Biochemist: What is the target, and where does the binder sit?

Structural biologist: It is a FAS1-like dehydratase domain-containing protein, possibly just one domain of it. The site combines a strand with neighbouring helices and loops. All structures and outcomes here come from computation rather than measurement.

Biochemist: We start from an 88-residue minibinder, and every mutation is in that chain.

Target: MIQNAIGQKSAPHSIDIEKGAIIKFAQAIEDDNPVYNDEQAARESRYGGLIAPPTFLRSVGVDRPEYPFDMPFTRLLDGGSDWEYFHPIRAGDRITAVAEIADINERTGRMGLMIITSIVVTYRNQFDQVAATQTSTSIRY

Starting binder: ERLKYRQPPLASRPLETVDGVTVYAVDRIDDVLSVQVRVAPGKSIRAATEAIRDRYAADRDMPSSALPLSSSSGDGPLLQILFYRDLD

The two are predicted to dock like this:
Amino acid sequence: MIQNAIGQKSAPHSIDIEKGAIIKFAQAIEDDNPVYNDEQAARESRYGGLIAPPTFLRSVGVDRPEYPFDMPFTRLLDGGSDWEYFHPIRAGDRITAVAEIADINERTGRMGLMIITSIVVTYRNQFDQVAATQTSTSIRY
Amino acid sequence: ERLKYRQPPLASRPLETVDGVTVYAVDRIDDVLSVQVRVAPGKSIRAATEAIRDRYAADRDMPSSALPLSSSSGDGPLLQILFYRDLD
Repeated sequence: MIQNAIGQKSAPHSIDIEKGAIIKFAQAIEDDNPVYNDEQAARESRYGGLIAPPTFLRSVGVDRPEYPFDMPFTRLLDGGSDWEYFHPIRAGDRITAVAEIADINERTGRMGLMIITSIVVTYRNQFDQVAATQTSTSIRY
Repeated sequence: ERLKYRQPPLASRPLETVDGVTVYAVDRIDDVLSVQVRVAPGKSIRAATEAIRDRYAADRDMPSSALPLSSSSGDGPLLQILFYRDLD
């Protein structure tokens, strides 16, 4: 019954990756690597231009998929995330994030019924390449 | 190649404290070391990263990156610190 939620997707959320945002983020995390901070040095690197630190996308918001049923639980626990990067995020990229319910299960414990949702966010660049994925676990109870 | 890491939910029990850095989780996936920490107020992210590098990283020259996970006051910032290859 709740398995009908599998495949439910969020609306796409697109952002432009600006070099100023990359530099500000690198400074905030105190990372002085030239490929994150110095466009000229980054251009001479194997990346050919400024790139974002691998942790940058975590700071970018993404819309959640709506459940296709009335969710009876209001409490939410974060069950953690797994991240995978396939391509660098470059200054000038346009990144589109789509979240999808990849799995959903009921579980009964001491607190009663819980709904455990696995959500995959796919980050695609302007060339339709998957640059990164995030798989997270959401627990409603 | 690919960079993979886990950001776990915050554990209630720390594993240890190293030079003002409280460690909650240590994950190793392929060549990526991912460490979730809380940094004592006043200690810089750079100093915390170096303390964790000295304690856990096999190669002192690995690039690192940090992600602030919360802006909790009083207890100091919560971070995820990654040590990885192929992105420097």

How do they meet?

Structural biologist: The binder's first strand pairs with the target's strand along Ser81, Trp83 and Tyr85. A binder helix meets target Ile29 and Glu30, and another binder strand lies against target Thr55 and Arg58.

Biochemist: We begin with Tyr5→Asn. The tyrosine rests against target Trp83 and Tyr85, with a backbone hydrogen bond to Trp83. Does predicted binding improve over the start?

Structural biologist: No, it declines. Asn5 keeps the backbone bond and hydrogen-bonds to target Arg58, but the aromatic packing is gone. A small amide probably cannot replace a ring here.

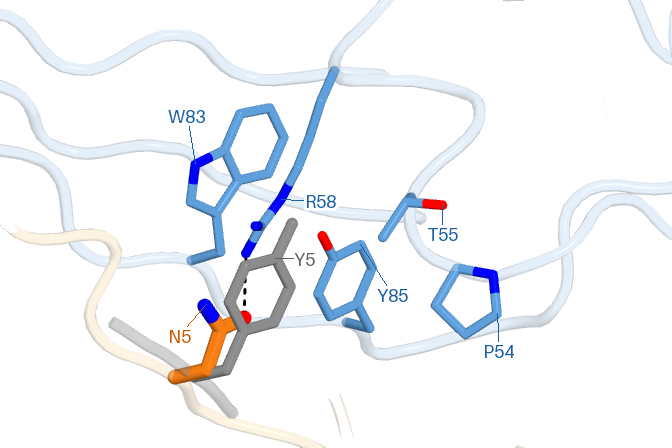
Tyr5→Asn near target Arg58, Trp83 and Tyr85, with the old side chain gray, the new one orange and target residues blue. These views use one predicted model apiece and draw its polar contacts as dashes; the discussion ignores those that don't recur across predictions.

Biochemist: Next is Gln7→Glu/Ser65→Thr. Gln7 hydrogen-bonds to target Arg58 and the Ser81 backbone; Ser65 contacts target Pro54 and Thr55. Can this variant out-bind the start in the prediction?

Structural biologist: Yes, it can, and it becomes the best design so far. Glu7 forms a salt bridge with target Arg58 and adds a hydrogen bond to Trp83. Thr65 switches to target Asp31, and binder Leu69 now meets Arg58. The charge pairing plausibly helps, though either mutation could contribute.

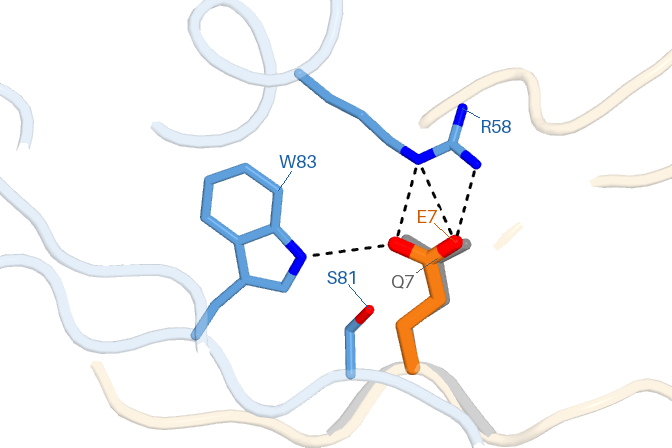
Gln7→Glu with target Arg58, Ser81 and Trp83.

Biochemist: Glu7→Ala replaces that partner of target Arg58 and Trp83. Is it predicted to be affinity-enhancing, affinity-reducing or neutral?

Structural biologist: Strongly affinity-reducing. Ala7 keeps only the backbone bond to target Ser81, and binder Leu69 loses Arg58. Strand pairing alone seems insufficient here.

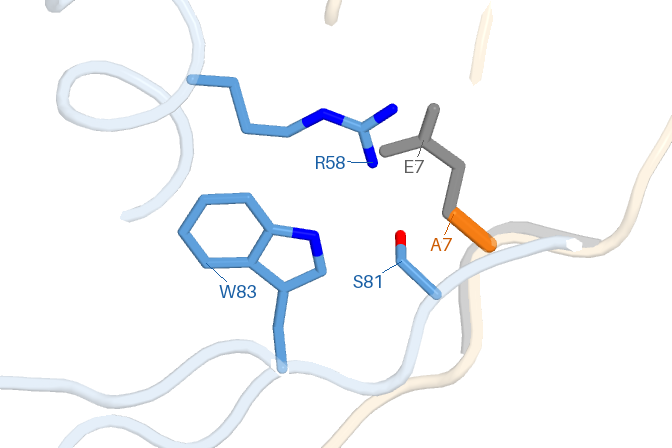
Glu7→Ala with target Arg58, Ser81 and Trp83.

Biochemist: Lys4 lies against target Glu84. Does Lys4→Glu improve predicted binding over the best design so far?

Structural biologist: No, it declines sharply, and the binder can no longer be placed reliably. Repulsion between the two glutamates is a likely cause.

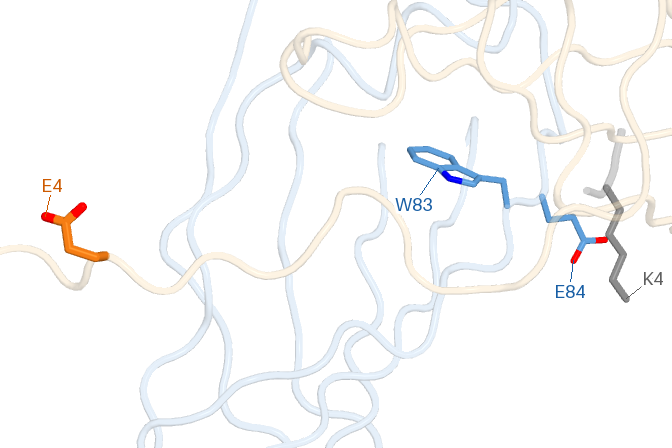
Lys4→Glu beside target Trp83 and Glu84, overlaid on the earlier design's pose.

Biochemist: In Gln36→Arg/Asp86→Pro, Gln36 has no consistent target contact, while Asp86 forms a salt bridge with target Arg46. Is the variant expected to out-bind the best design so far?

Structural biologist: No, it falls far short. Arg36 finds no lasting partner, and Pro86 only grazes target Arg46 and Tyr47. The lost salt bridge may be responsible, but the mutations aren't separated.

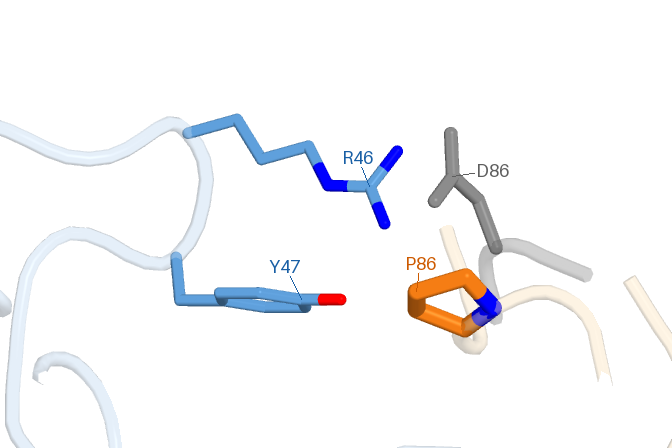
Asp86→Pro with target Arg46 and Tyr47.

Biochemist: Glu7→Asp/Leu69→Gln changes two residues that touch target Arg58. How would you classify its predicted effect on affinity?

Structural biologist: Strongly reducing. Asp7 retains the salt bridge but misses target Trp83, and Gln69 hardly reaches Arg58. The shorter acid, the loss of leucine's packing, or both may be at fault.

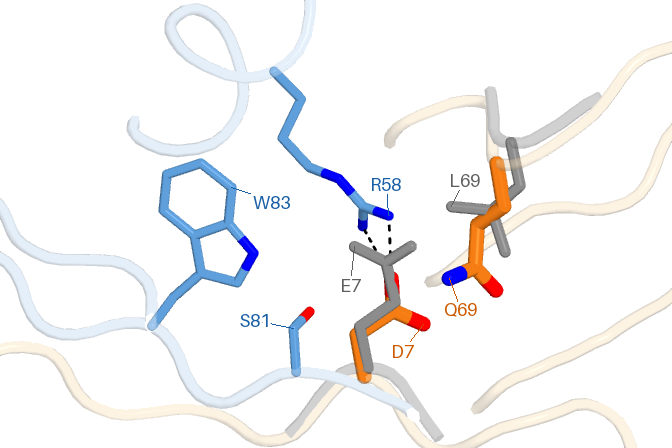
Glu7→Asp/Leu69→Gln with target Arg58, Ser81 and Trp83.

Biochemist: Glu7→Gln/Asp86→Val replaces the acids paired with target Arg58 and Arg46. Is modelled binding better?

Structural biologist: No, it is worse. Gln7 hydrogen-bonds to target Arg58, without the salt bridge or the Trp83 bond, and Val86 only brushes target Arg46 and Tyr47. Either lost charge could matter.

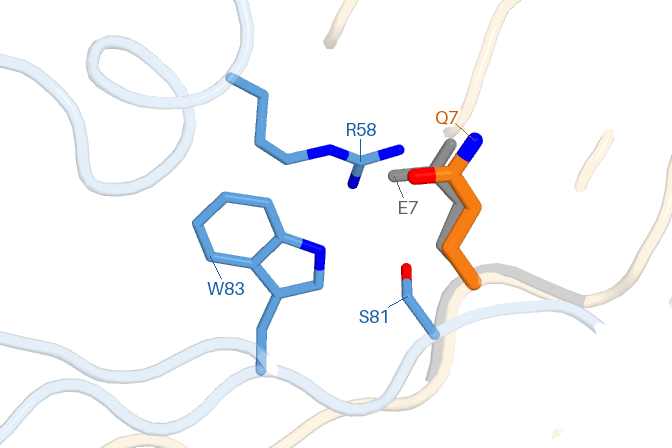
Glu7→Gln with target Arg58, Ser81 and Trp83.

Biochemist: Now Pro9→Ser/Leu82→Glu. Pro9 sits against target Gly79 and Gly80, and Leu82 against target Thr55. Can it win in the prediction?

Structural biologist: No, it falls far short, with no dependable binding arrangement. Both mutations swap nonpolar contacts for polar groups, which may be costly, but I can't apportion the blame.

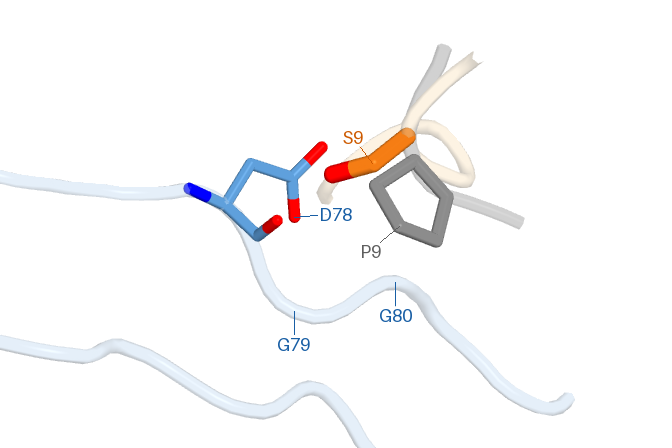
Pro9→Ser near target Asp78, Gly79 and Gly80, overlaid on the earlier design's pose.

Biochemist: Leu69 leans on target Arg58. Is Leu69→Val expected to raise affinity, lower it or leave it unchanged?

Structural biologist: Lower it. Val69 makes only marginal contact with that arginine. Since glutamine also lost the contact, the position seems to need both reach and nonpolar character.

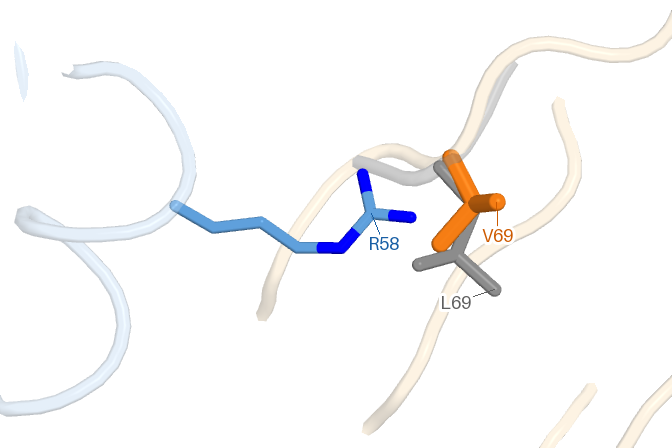
Leu69→Val with target Arg58.

Biochemist: Take Arg2→Met/Arg6→Ser. Arg2 forms a salt bridge with target Glu84 and touches Phe86; Arg6 forms one with target Asp82 and hydrogen-bonds to the Gly79 backbone. Does predicted binding improve?

Structural biologist: No, it declines. Met2 just skims target Tyr85, and Ser6 only hydrogen-bonds to Asp82. This acidic strand probably prefers positive partners, though the arginines' separate contributions are unknown.

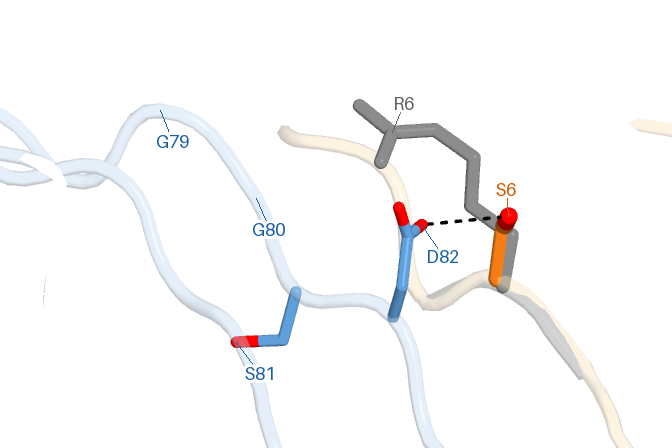
Arg6→Ser with target Gly79, Gly80, Ser81 and Asp82.

Biochemist: In Lys4→Arg/Pro77→Arg, Lys4 contacts target Glu84 and Pro77 has no regular partner. Is it predicted to out-bind the best design so far?

Structural biologist: Yes, and both mutations are carried forward. Arg4 stays against target Glu84, while Arg77 lightly touches target Ala28. Binder Tyr5 gains packing and a hydrogen bond with target Tyr85, and binder Leu82 leaves Thr55. Extra positive charge may suit this acidic site, but the contacts don't single out either mutation.

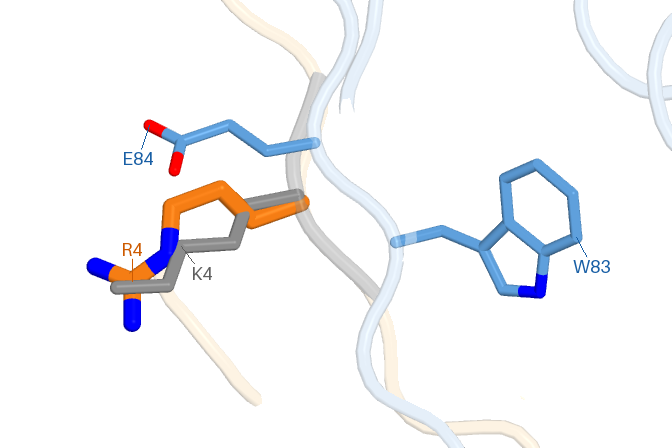
Lys4→Arg with target Trp83 and Glu84.

Biochemist: Next comes Arg2→Asn/Thr65→Lys. Arg2 engages target Glu84 and Phe86, and Thr65 hydrogen-bonds to target Asp31. Enhancing, reducing or neutral for computed affinity?

Structural biologist: Strongly reducing, and the binder's position becomes uncertain. Asparagine lacks arginine's charge and reach, and lysine may be too long for position 65, but either explanation is tentative.

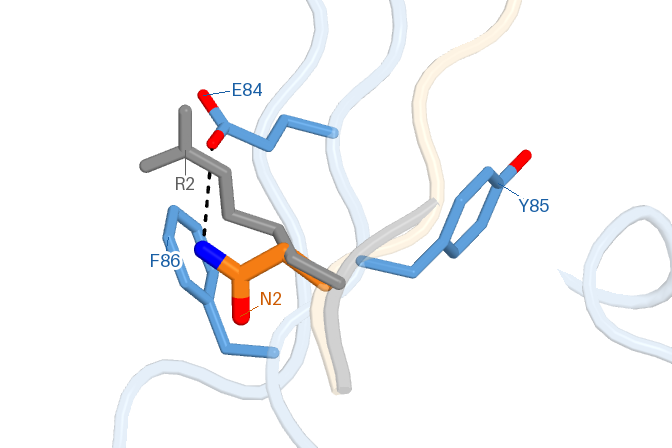
Arg2→Asn with target Glu84, Tyr85 and Phe86.

Biochemist: What about Leu3→Lys/Pro9→Trp? Leu3 nestles against target Pro54 and Tyr85, pairing with the latter's backbone, and Pro9 covers target Asp78 to Gly80. Is predicted binding improved?

Structural biologist: No, it drops steeply, and no trustworthy complex emerges. Lysine brings charge to a nonpolar patch, and tryptophan may crowd the glycines; either could explain it.

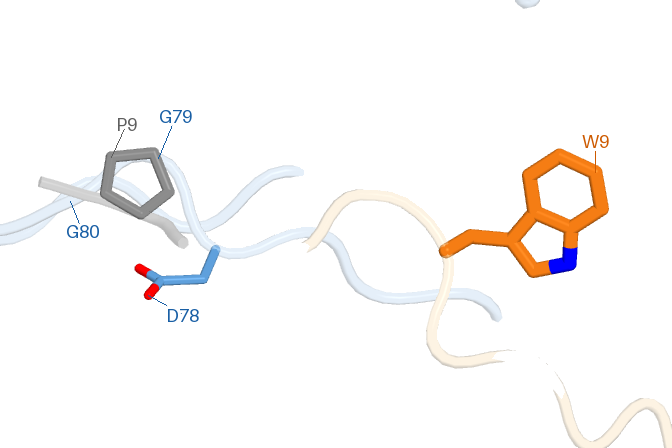
Pro9→Trp near target Asp78, Gly79 and Gly80, overlaid on the earlier design's pose.

Biochemist: Ile45, in the binder's helix, contacts target Ile29 and Glu30. Is Ile45→Ala expected to beat the best design so far?

Structural biologist: No, it falls far short. Ala45 keeps its contact and backbone hydrogen bond with target Glu30 but loses Ile29. Binder Pro68 also leaves target Phe25, and binder Ala66 loses its bond to Thr55. Isoleucine's bulk seems to support this whole patch.

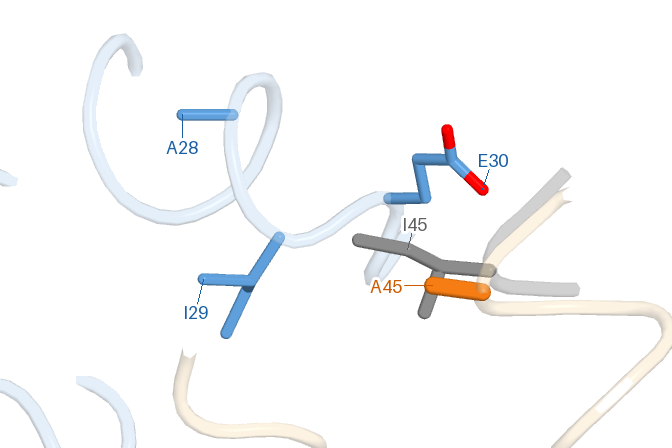
Ile45→Ala with target Ala28, Ile29 and Glu30.

Biochemist: Arg4 rests on target Glu84. How does the prediction classify Arg4→Gln?

Structural biologist: Strongly affinity-reducing. Gln4 still touches that glutamate, so the contacts don't explain it. Since lysine and arginine appear in successive best designs, while glutamine and glutamate fare badly, I infer that positive charge matters.

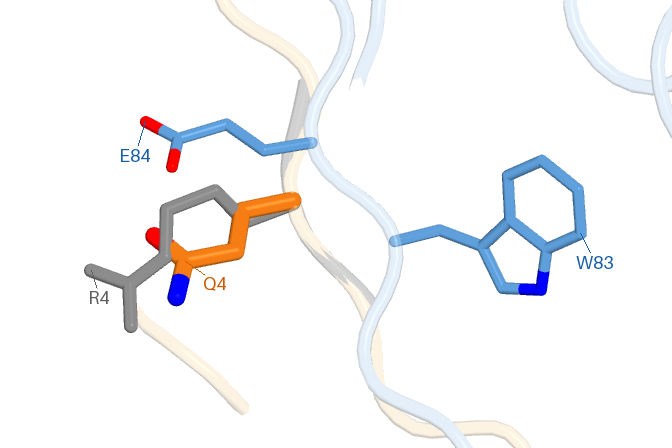
Arg4→Gln with target Trp83 and Glu84.

Biochemist: Consider Glu1→Ile/Leu3→Ser. Glu1 only grazes target Tyr85, while Leu3 sits against that residue and Pro54. Does modelled binding improve?

Structural biologist: No, it declines sharply, leaving the binder without a reliable placement. Losing leucine's nonpolar contact is my suspicion, although both Leu3 replacements come with a second mutation.

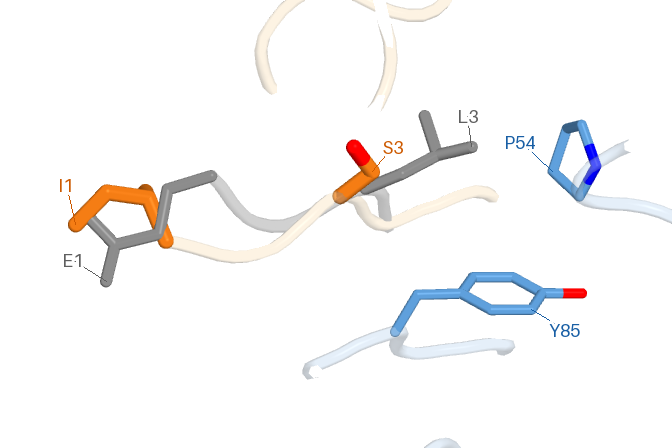
Glu1→Ile/Leu3→Ser with target Pro54 and Tyr85.

Biochemist: In Glu7→His/Ser64→Lys, Glu7 holds target Arg58 and Trp83, and Ser64 brushes target Asp31. Can this variant come out ahead in predicted binding?

Structural biologist: No, it falls far behind. His7 hydrogen-bonds to target Arg58 but loses the salt bridge and the Trp83 bond, while Lys64 scarcely meets target Glu30 and Asp31. That fits a preference for glutamate at position 7, though the lysine may contribute.

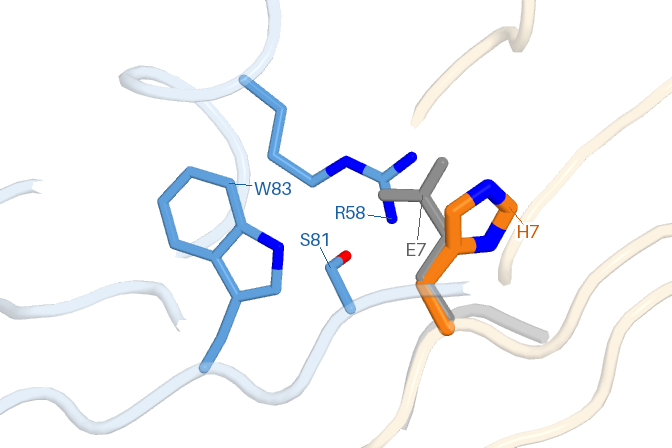
Glu7→His with target Arg58, Ser81 and Trp83.

Biochemist: Glu1→Gly changes the terminal residue that grazes target Tyr85. Is it predicted to enhance affinity, reduce it or be neutral?

Structural biologist: Enhance it, so it is kept. Gly1 only brushes target Phe86, and binder Leu87 gains contact with target Pro54. The contacts explain little; removing an acid near target Glu84, or freeing the chain end, might help.

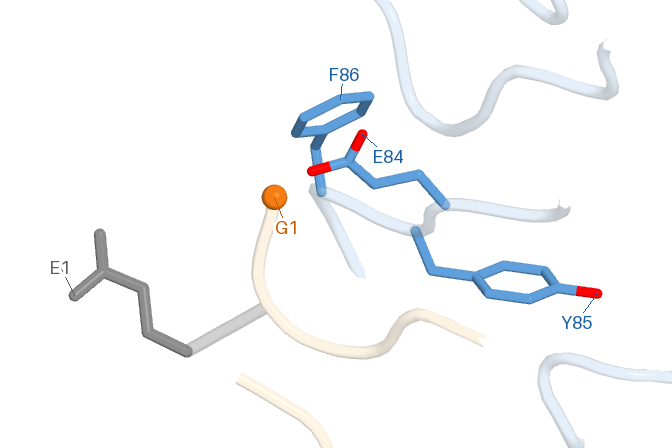
Glu1→Gly with target Glu84, Tyr85 and Phe86, the earlier binder overlaid on the new pose.

Biochemist: Which design is best overall?

Structural biologist: The one from that round, carrying Glu1→Gly/Lys4→Arg/Gln7→Glu/Ser65→Thr/Pro77→Arg. It is predicted to bind far better than the start, with a confidently modelled interface.

Final binder: GRLRYREPPLASRPLETVDGVTVYAVDRIDDVLSVQVRVAPGKSIRAATEAIRDRYAADRDMPSTALPLSSSSGDGRLLQILFYRDLD

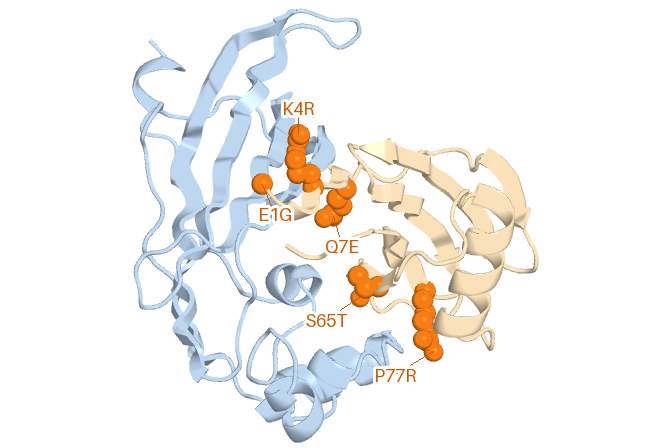
The final complex, with the target pale blue, the binder pale orange and side chains that differ from the start as orange spheres.

Biochemist: So what does this target want from a binder?

Structural biologist: The predictions favor a strand that pairs with target Ser81, Trp83 and Tyr85 and matches the surrounding side chains. Binder position 4 needs positive charge beside target Glu84, position 5 suits tyrosine against Trp83 and Tyr85, and position 7 suits glutamate, which reaches both Arg58 and Trp83. Beyond the strand, they favor bulky nonpolar residues: binder Ile45 against target Ile29, and binder Leu69 against target Arg58. Glycine is preferred to glutamate at position 1.

Paired mutations give weaker support for keeping the binder's Leu3, Pro9, Arg2, Arg6 and Thr65, and an acid near target Arg46, a role that binder Asp88 fills in the final model. Avoid acidic or neutral residues at position 4, shortening or neutralising Glu7, and shrinking the side chains at positions 5, 45 and 69.